Binder replacements against a SprT-like protease

The target was a SprT-like protease from unclassified Caudoviricetes.

Target sequence, possibly a single domain: MNIQQITQLGYQIMAEHGLHGWTIVWDNARNRGGQCRYSSRTISLSRLIVPTWEDAEIRNVLLHEIAHALTPGHSHDAVWRRQLLSMGGDGRRTHNNATVPGRWLATCDHCGVEVGRRHRLTKGARYGLHSKCMKPVRWVDTGLQHAVSSR

Starting minibinder sequence: MDFMELFLQTDDGRVMLEMFVNKLVEEHGFSREEIEEILRKYRPPFNKALQEMLEDGDIDDWDHDTVDDYASYLVVVFLYLYKIYKERNQ

Predicted starting complex, target first:
């Protein structure tokens, strides 16, 4: 699908599920496919990444971001997942599409397992805990560069 | 300054604070009443955490991942304050 077709599909999904007053914009992001921004009521899509995807994956990123818009105050929790599934989404927290891992890697200080990845290190991510151990995580800058979509 | 009120005056701040509460309710088993009691009793250290978030940048058109990261940070702060509360009330 091209940019105009993807935009039209996005507004169709919004209308079908009662999301009003939101806009789709296109950006030059190289490290993620889509974004949901609450105060501006904007879903932003990478013009460099999203049009290169298969149609099913383009639909999946739209459903993912629209589900966030419909469930403000929810993370990738059961409420968000239920909303996503009701719209025909796959229920996964993150896209399986060809993504580059986030540059920052978290490991648990206690058990050493990999806890997660981020593209940038906010204060919230920096002070996160491994939920199983309730122990601090340690972040390492792996130096990976994104050339494909991310979440 | 009351940073809770500053955050409540913005759409992004309200969404982030609601996500923080929902994480505590759904993932950690708190009631909203318990959350409000702890935040009231430990308002100064909680306000300091909110102030520190503004040192990263203004509340300005945050995306979902940014909201999620900051809500998660406040969960960590809250759990620490709750531990202190429990120790003083045993």
């Amino acid at each position: 699908m091209n940019i105009q077709q993807i935009t039209q599909l996005g507004y169709q999904i919004m209308a079908e599920h009662g999301l009003h007053g939101w806009t789709i914009v296109w950006d030059n992001a190289r490290n993620r496919g889509g974004q949901c921004r609450y105060s501006s009521r904007t879903i932003s899509l990478s013009r460099l990444i999203v049009p290169t995807w298969e149609d099913a994956e383009i639909r999946n990123v739209l459903l993912h971001e629209i589900a966030h818009a419909l469930t403000p105050g929810h993370s990738h929790d059961a409420v968000w997942r239920r909303q996503l599934l009701s719209m025909g989404g796959d229920g996964r927290r993150t896209h399986n599409n060809a993504t580059v891992p986030g540059r920052w890697l978290a490991t648990c200080d206690h058990c050493g397992v990999e806890v997660g990845r981020r593209h940038r290190l906010t204060k919230g991510a920096r002070y996160g805990l491994h939920s199983k151990c309730m122990k601090p995580v340690r972040w390492v800058d792996t130096g990976l560069q994104h050339a494909v979509s991310s979440r | 300054m009351d940073f809770m009120e500053l955050f409540l005056q913005t759409d992004d701040g309200r969404v982030m604070l609601e996500m923080f509460v929902n994480k505590l309710v759904e993932e950690h088993g708190f009631s909203r009443e318990e959350i409000e009691e702890i935040l009231r009793k430990y308002r100064p250290p909680f306000n300091k955490a909110l102030q520190e978030m503004l040192e990263d940048g203004d509340i300005d058109d945050w995306d979902h991942d940014t909201v999620d990261d900051y809500a998660s940070y406040l969960v960590v702060v809250f759990l620490y304050l709750y531990k202190i509360y429990k120790e003083r009330n045993q």

Every structure and effect on binding described here was predicted by computation, not measured.

Mutant 1. E26H, D63L and V67M were made in the starting design. Binder D63, in a loop, had hydrogen-bonded to target Q35, V67 had rested against target Y38, and E26 had no regular partner. Predicted affinity fell sharply, and the start remained the working design. No reliable complex emerged. Leucine cannot supply aspartate's side-chain hydrogen bond, and methionine may have fitted poorly against Y38, but neither effect was isolated.

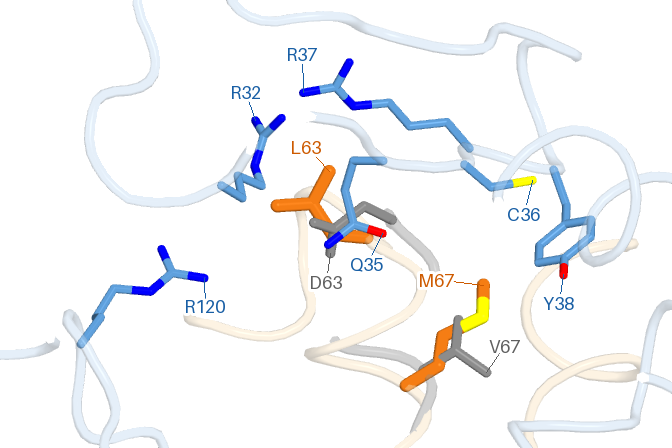
D63L and V67M near target Q35, R37 and Y38, with old side chains gray, new ones orange and target residues blue. Throughout, dashed lines are the polar contacts of just the one model drawn; the text counts only contacts that most of the models share.

Mutant 2. D11P, E18M and V67I changed binder residues lying against target S39, G73 and Y38, respectively. Predicted affinity rose, making this the working design. Each position kept its partner, while binder D56 gained a hydrogen bond to the target K123 backbone and binder D69 lost one to target T122. Proline may have steadied the start of helix 2, and methionine and isoleucine may have buried more nonpolar surface.

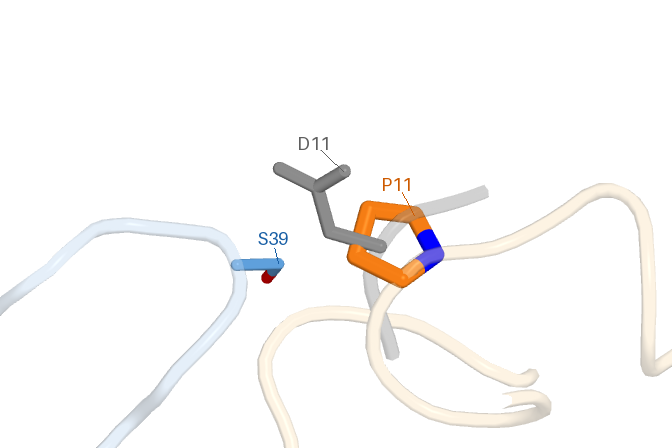
D11P beside target S39.

Mutant 3. S31T, E34Q, D56E and Y80M came together. Binder D56 had contacted target T122 and K123, Y80 had touched target M134, and S31 and E34 had no lasting contacts. Predicted affinity was essentially unchanged, and the replacements were not kept. The longer E56 formed a salt bridge with target R126 and a hydrogen bond with Y127, while M80 still met M134. The new polar contacts may merely have compensated for those given up.

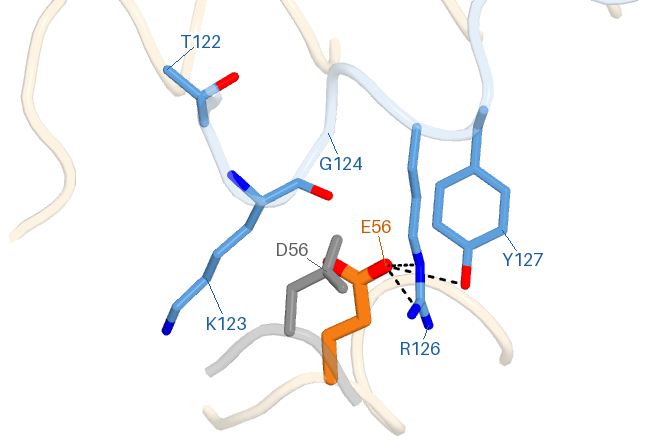
D56E among target T122, K123, R126 and Y127.

Mutant 4. The replacements were P11G, E26Q, D63S and D69L. Binder P11 had touched target S39, D63 target Q35 and R37, and D69 target R118, while E26 had no consistent partner. Predicted affinity fell. G11 only grazed S39, S63 retained just Q35, L69 disengaged, and Q26 brushed the target around H74. Binder D61 also lost its salt bridge to R37. Removing acids near target arginines, or loosening helix 2 with glycine, could have contributed.

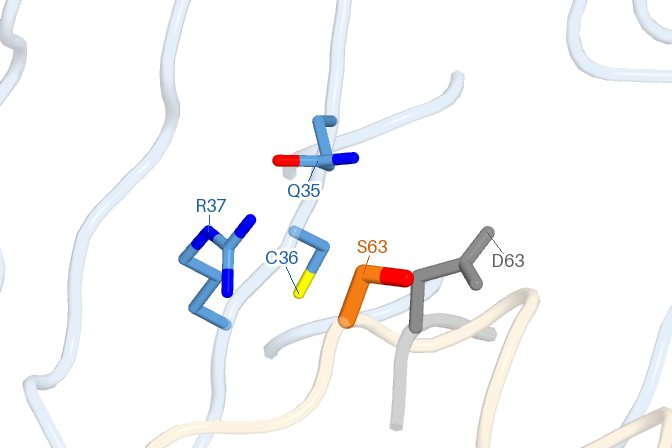
D63S beside target Q35, C36 and R37.

Mutant 5. V15E, E26M, E52L and D61M were combined. Binder V15 had nestled against target Y38 and P72, and D61 had paired with target R37 and hydrogen-bonded to S39 and S40. Neither E26 nor E52 had persistent contacts. There was a large fall in predicted affinity, and the binder could not be placed reliably. Putting charge into a nonpolar contact and stripping it from a polar network were both plausible causes.

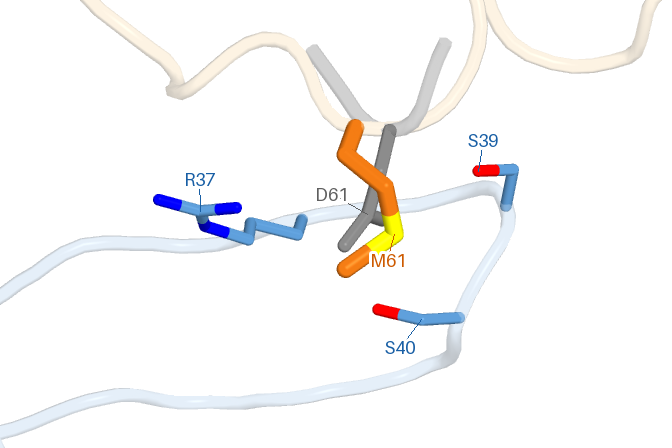
D61M overlaid on the working design's pose, near target R37, S39 and S40.

Mutant 6. This carried D12E, E26L, E52I and D56E. Binder D12 had hydrogen-bonded to target S39 and D56 to the target K123 backbone, whereas E26 and E52 lacked regular partners. Predicted affinity fell. E12 kept the bond to the S39 backbone but not its side chain, and E56 scarcely reached K123. L26 skimmed target H74 and D77, and I52 stayed free. Glutamate may have been too long for position 12.

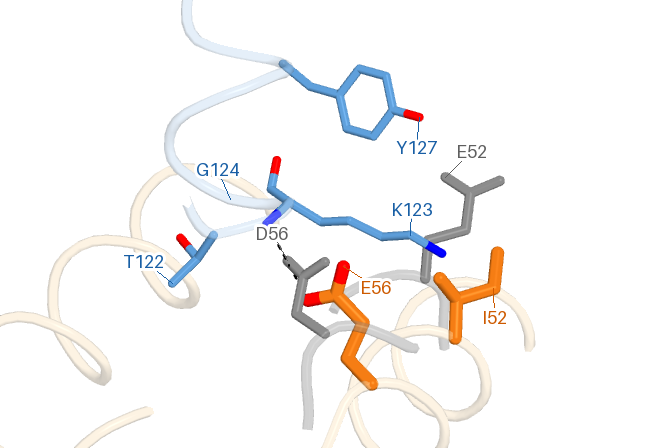
D56E and E52I with target T122, K123, G124 and Y127.

Mutant 7. M18T, D63V and Y80F altered the binder's contacts with target G73, with Q35 and R37, and with M134, respectively. The result was a fall in predicted affinity. T18 and V63 kept their neighbours, but F80 no longer held M134. The contacts explained little, although β-branched threonine may have suited helix 2 less than methionine, and valine offered no charge to complement R37.

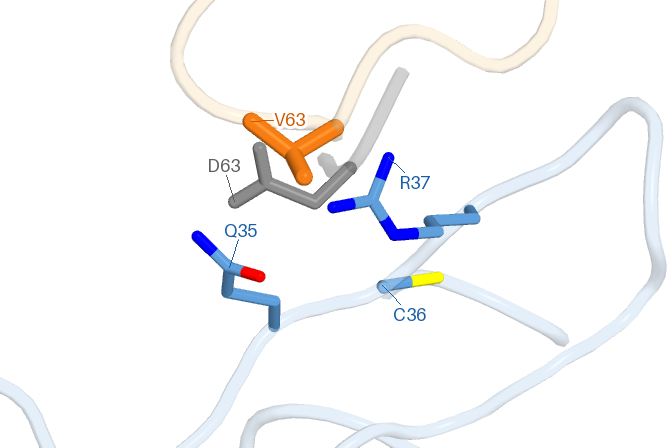
D63V next to target Q35, C36 and R37.

Mutant 8. D12S, V15T and E27T all lay in binder helix 2. D12 had hydrogen-bonded to target S39, V15 had leaned on target Y38 and P72, and E27 had grazed target S75. Predicted affinity fell. S12 and T15 kept their partners and T27 had none, while binder D61 lost its salt bridge to target R37, and contacts with target R118 and M134 lapsed. Threonine's hydroxyl may have been unfavourable against the tyrosine and proline rings.

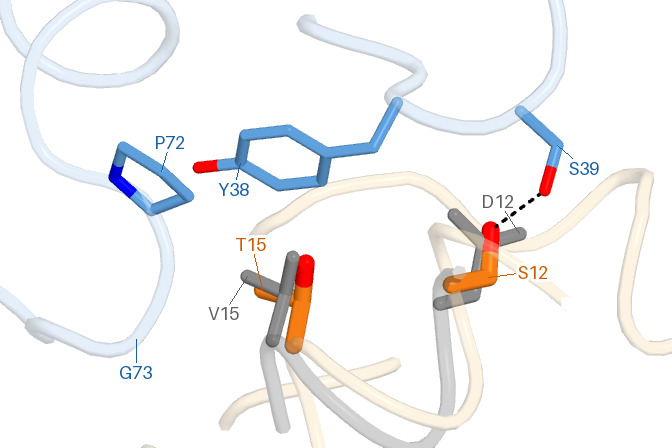
V15T and D12S with target Y38, S39, P72 and G73.

Mutant 9. E26V, at a position without a regular partner, accompanied D61N and D63Q in the binder loop. D61 had formed a salt bridge with target R37 and hydrogen bonds with S39 and S40, and D63 had touched target Q35 and R37. Predicted affinity fell steeply. N61 still hydrogen-bonded to that stretch, Q63 kept its neighbours, and V26 remained free. Neutralizing the loop beside R37 probably mattered, though contacts with target R118 and M134 also disappeared.

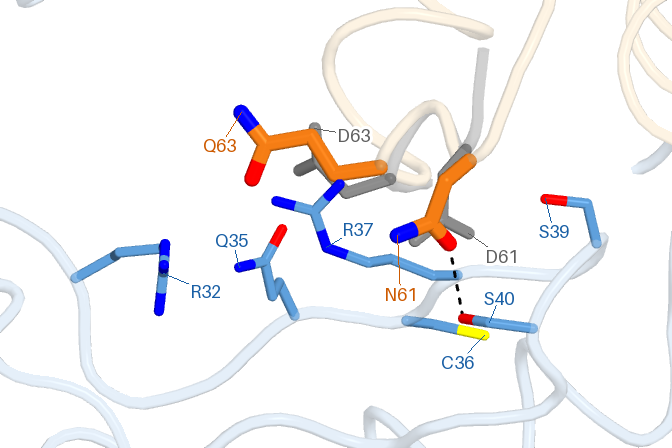
D61N and D63Q facing target Q35, R37, S39 and S40.

Mutant 10. N22Q, K23A, D63E and D69A were introduced together. Binder N22 had hydrogen-bonded to the target G73 backbone, K23 had brushed target S75, D63 had met target Q35 and R37, and D69 target R118. A sharp fall in predicted affinity followed, with no dependable bound structure. Longer side chains at 22 and 63 may have spoiled the fit, and alanine at 69 could not attract R118.

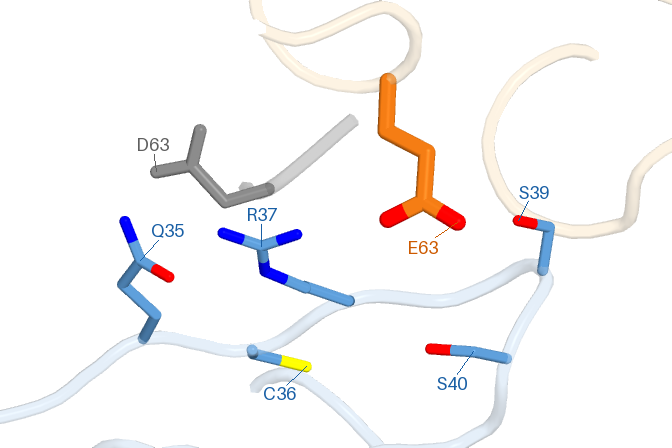
D63E superimposed on the working design's pose, near target Q35, C36 and R37.

Mutant 11. The set was N22G, E52I, D69Y and Y73R. Binder N22 had bonded to the target G73 backbone, D69 and Y73 had lain against target R118 and Y127, and E52 had been unengaged. Predicted affinity fell. Y69 and R73 made hydrogen bonds to the backbones of target A125 and Y127, but G22 lost contact, and binder V15 and M19 slipped off target P72 and S75. Glycine may have weakened helix 2 enough to outweigh the new bonds.

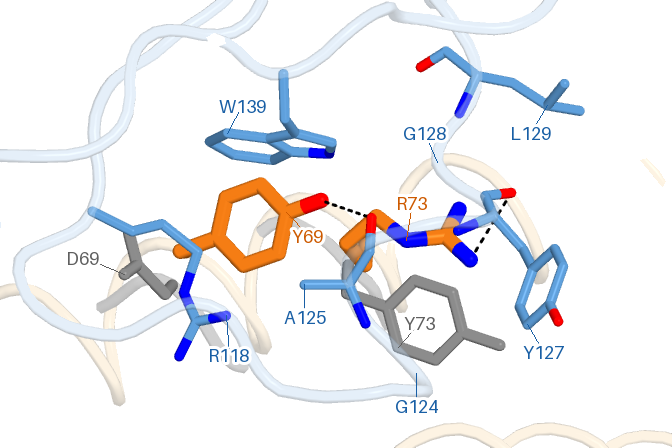
D69Y and Y73R near target R118, A125 and Y127.

Mutant 12. This combined N22H, E52D, D61A and H64M. Binder H64 had sat among target Y38, H68 and S75, hydrogen-bonding to H68 and the backbones of C36 and H74. Binder N22 had bonded to target G73 and D61 to target R37, S39 and S40, while E52 had no partner. Predicted affinity fell heavily, and the binder's placement became uncertain. Losing the polar side chains at 61 and 64 was a likely cause.

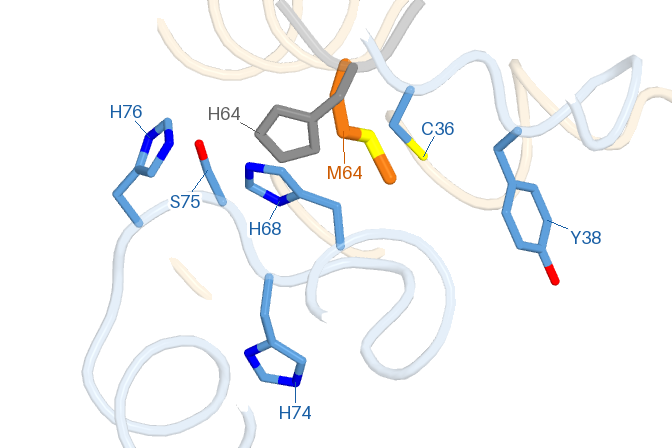
H64M amid target C36, Y38, H68, H74 and S75.

Mutant 13. M18V, E26Y and D63E were tried. Binder M18 had covered target G73, D63 had touched target Q35 and R37, and E26 had no stable contact. Predicted affinity fell markedly. Yet V18 still met G73, Y26 grazed the target around H74, and E63 gained a hydrogen bond to Q35 and a salt bridge to target R120. Losses elsewhere, at target S75, R118 and K123, suggested a shifted fit but did not clearly explain so large a fall.

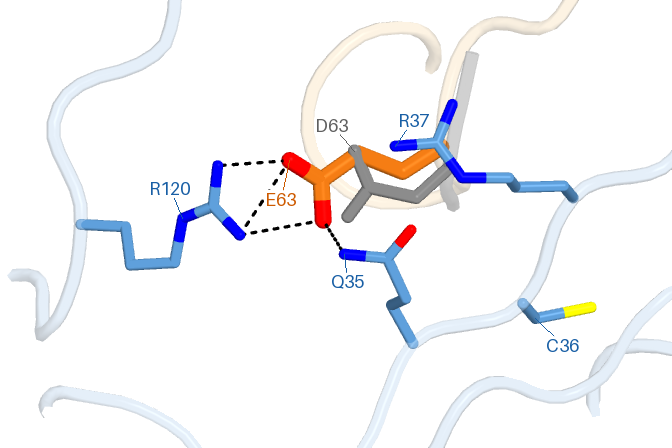
D63E with target Q35, R37 and R120.

Mutant 14. The replacements were T10N, D12S, M16L and D56E. Binder D12 had hydrogen-bonded to target S39 and D56 to the target K123 backbone, while T10 and M16 had no sustained contacts. Predicted affinity rose, and this became the working design. N10 and S12 hydrogen-bonded to S39, binder D60 settled against it, E56 kept the K123 bond, and L16 stayed off the target. Binder D61 lost its salt bridge to target R37, and Y80 left target M134. Richer bonding around S39 may have compensated, although D12S and D56E had each also appeared in unsuccessful combinations.

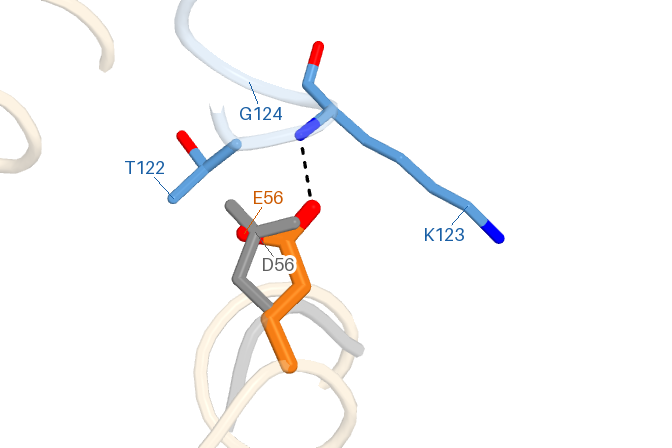
D56E beside target T122, K123 and G124.

Mutant 15. E37F in binder helix 3 joined K48A and Q51L in helix 4, all at positions without regular target contact. Predicted affinity fell sharply. The new residues were equally unengaged, binder D60 left target S39, and binder E26 was no longer close to the like-charged target D77. These small changes did not explain the result. Swapping polar residues for nonpolar ones may have disturbed the binder's own fold.

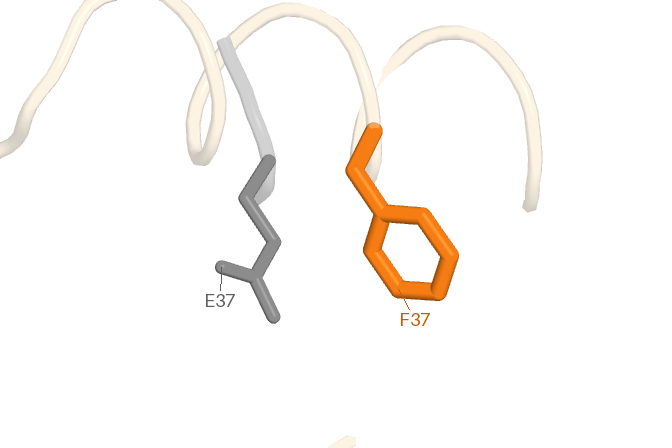
E37F, with no target residue near enough to be drawn.

Mutant 16. V15F, M19K and H64D were combined. Binder V15 had touched target Y38 and P72, M19 had stretched along target G73 to S75, and H64 had lain against target Y38 and bonded to H68. Predicted affinity fell far below that of the working design, and no trustworthy complex was obtained. Extra bulk at 15 and new charges in closely fitted positions were plausible but inseparable causes.

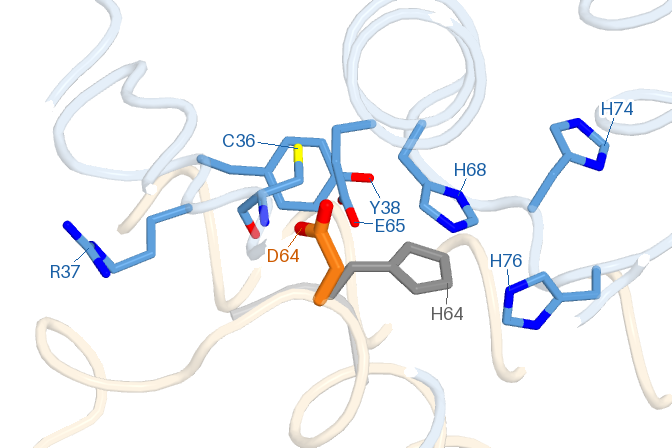
H64D overlaid on the working design's pose, among target Y38, E65, H68 and H74.

Mutant 17. M18S, M19L and K23E changed binder helix 2, where M18 had rested on target G73, M19 had spanned target G73 to S75, and K23 had lightly touched S75. Predicted affinity fell steeply, leaving the bound arrangement unresolved. Small serine and branched leucine may have covered this target loop less well than the flexible methionines, and the charge reversal could also have contributed.

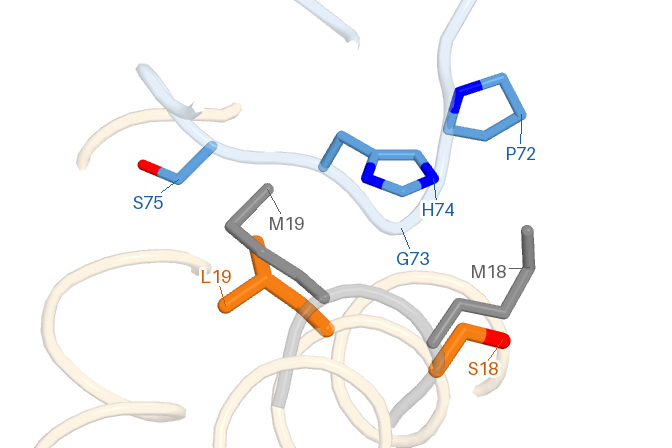
M19L and M18S along target P72, G73, H74 and S75.

The best design overall was mutant 14, which carried T10N, D11P, D12S, M16L, E18M, D56E and V67I. Its predicted affinity exceeded that of the start, and its interface was modelled with confidence.

Final sequence: MDFMELFLQNPSGRVLLMMFVNKLVEEHGFSREEIEEILRKYRPPFNKALQEMLEEGDIDDWDHDTIDDYASYLVVVFLYLYKIYKERNQ

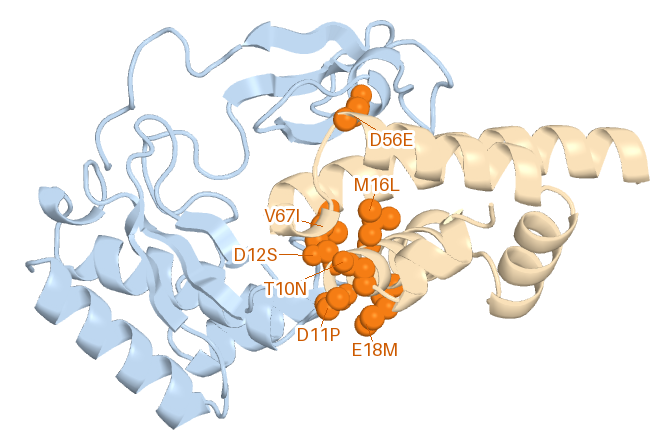
The whole final complex, with the target pale blue, the binder pale orange and side chains that differ from the start as orange spheres.

Because replacements always came in groups, the preferences at single positions remained inferences. The predictions favored nonpolar cover for target Y38 and the P72 to S75 loop, supplied by binder V15, I67, M18 and M19. Beside these, binder H64 hydrogen-bonded to target H68 and nearby backbone, and N22 to target G73. Around target S39, they favored small polar side chains at binder 10 and 12, flanking a proline.

Acids were favored at binder 61, 63 and 69. Every mutant that replaced one of these aspartates lost predicted affinity, although D61's salt bridge did not survive in the best design. There, D63 bonded to target Q35 and D69 paired with target R118. Either acid served at binder 56 near target K123, while binder Y73 and V76 covered target G124 and L129.

The predictions disfavored combinations that neutralized the binder's acidic loop, lengthened D63, replaced H64, put glycine in helix 2, made positions 15, 18 or 19 polar, or made several polar positions outside the interface nonpolar. They favored preserving the fit around target Y38 and S39 over adding salt bridges at the edges.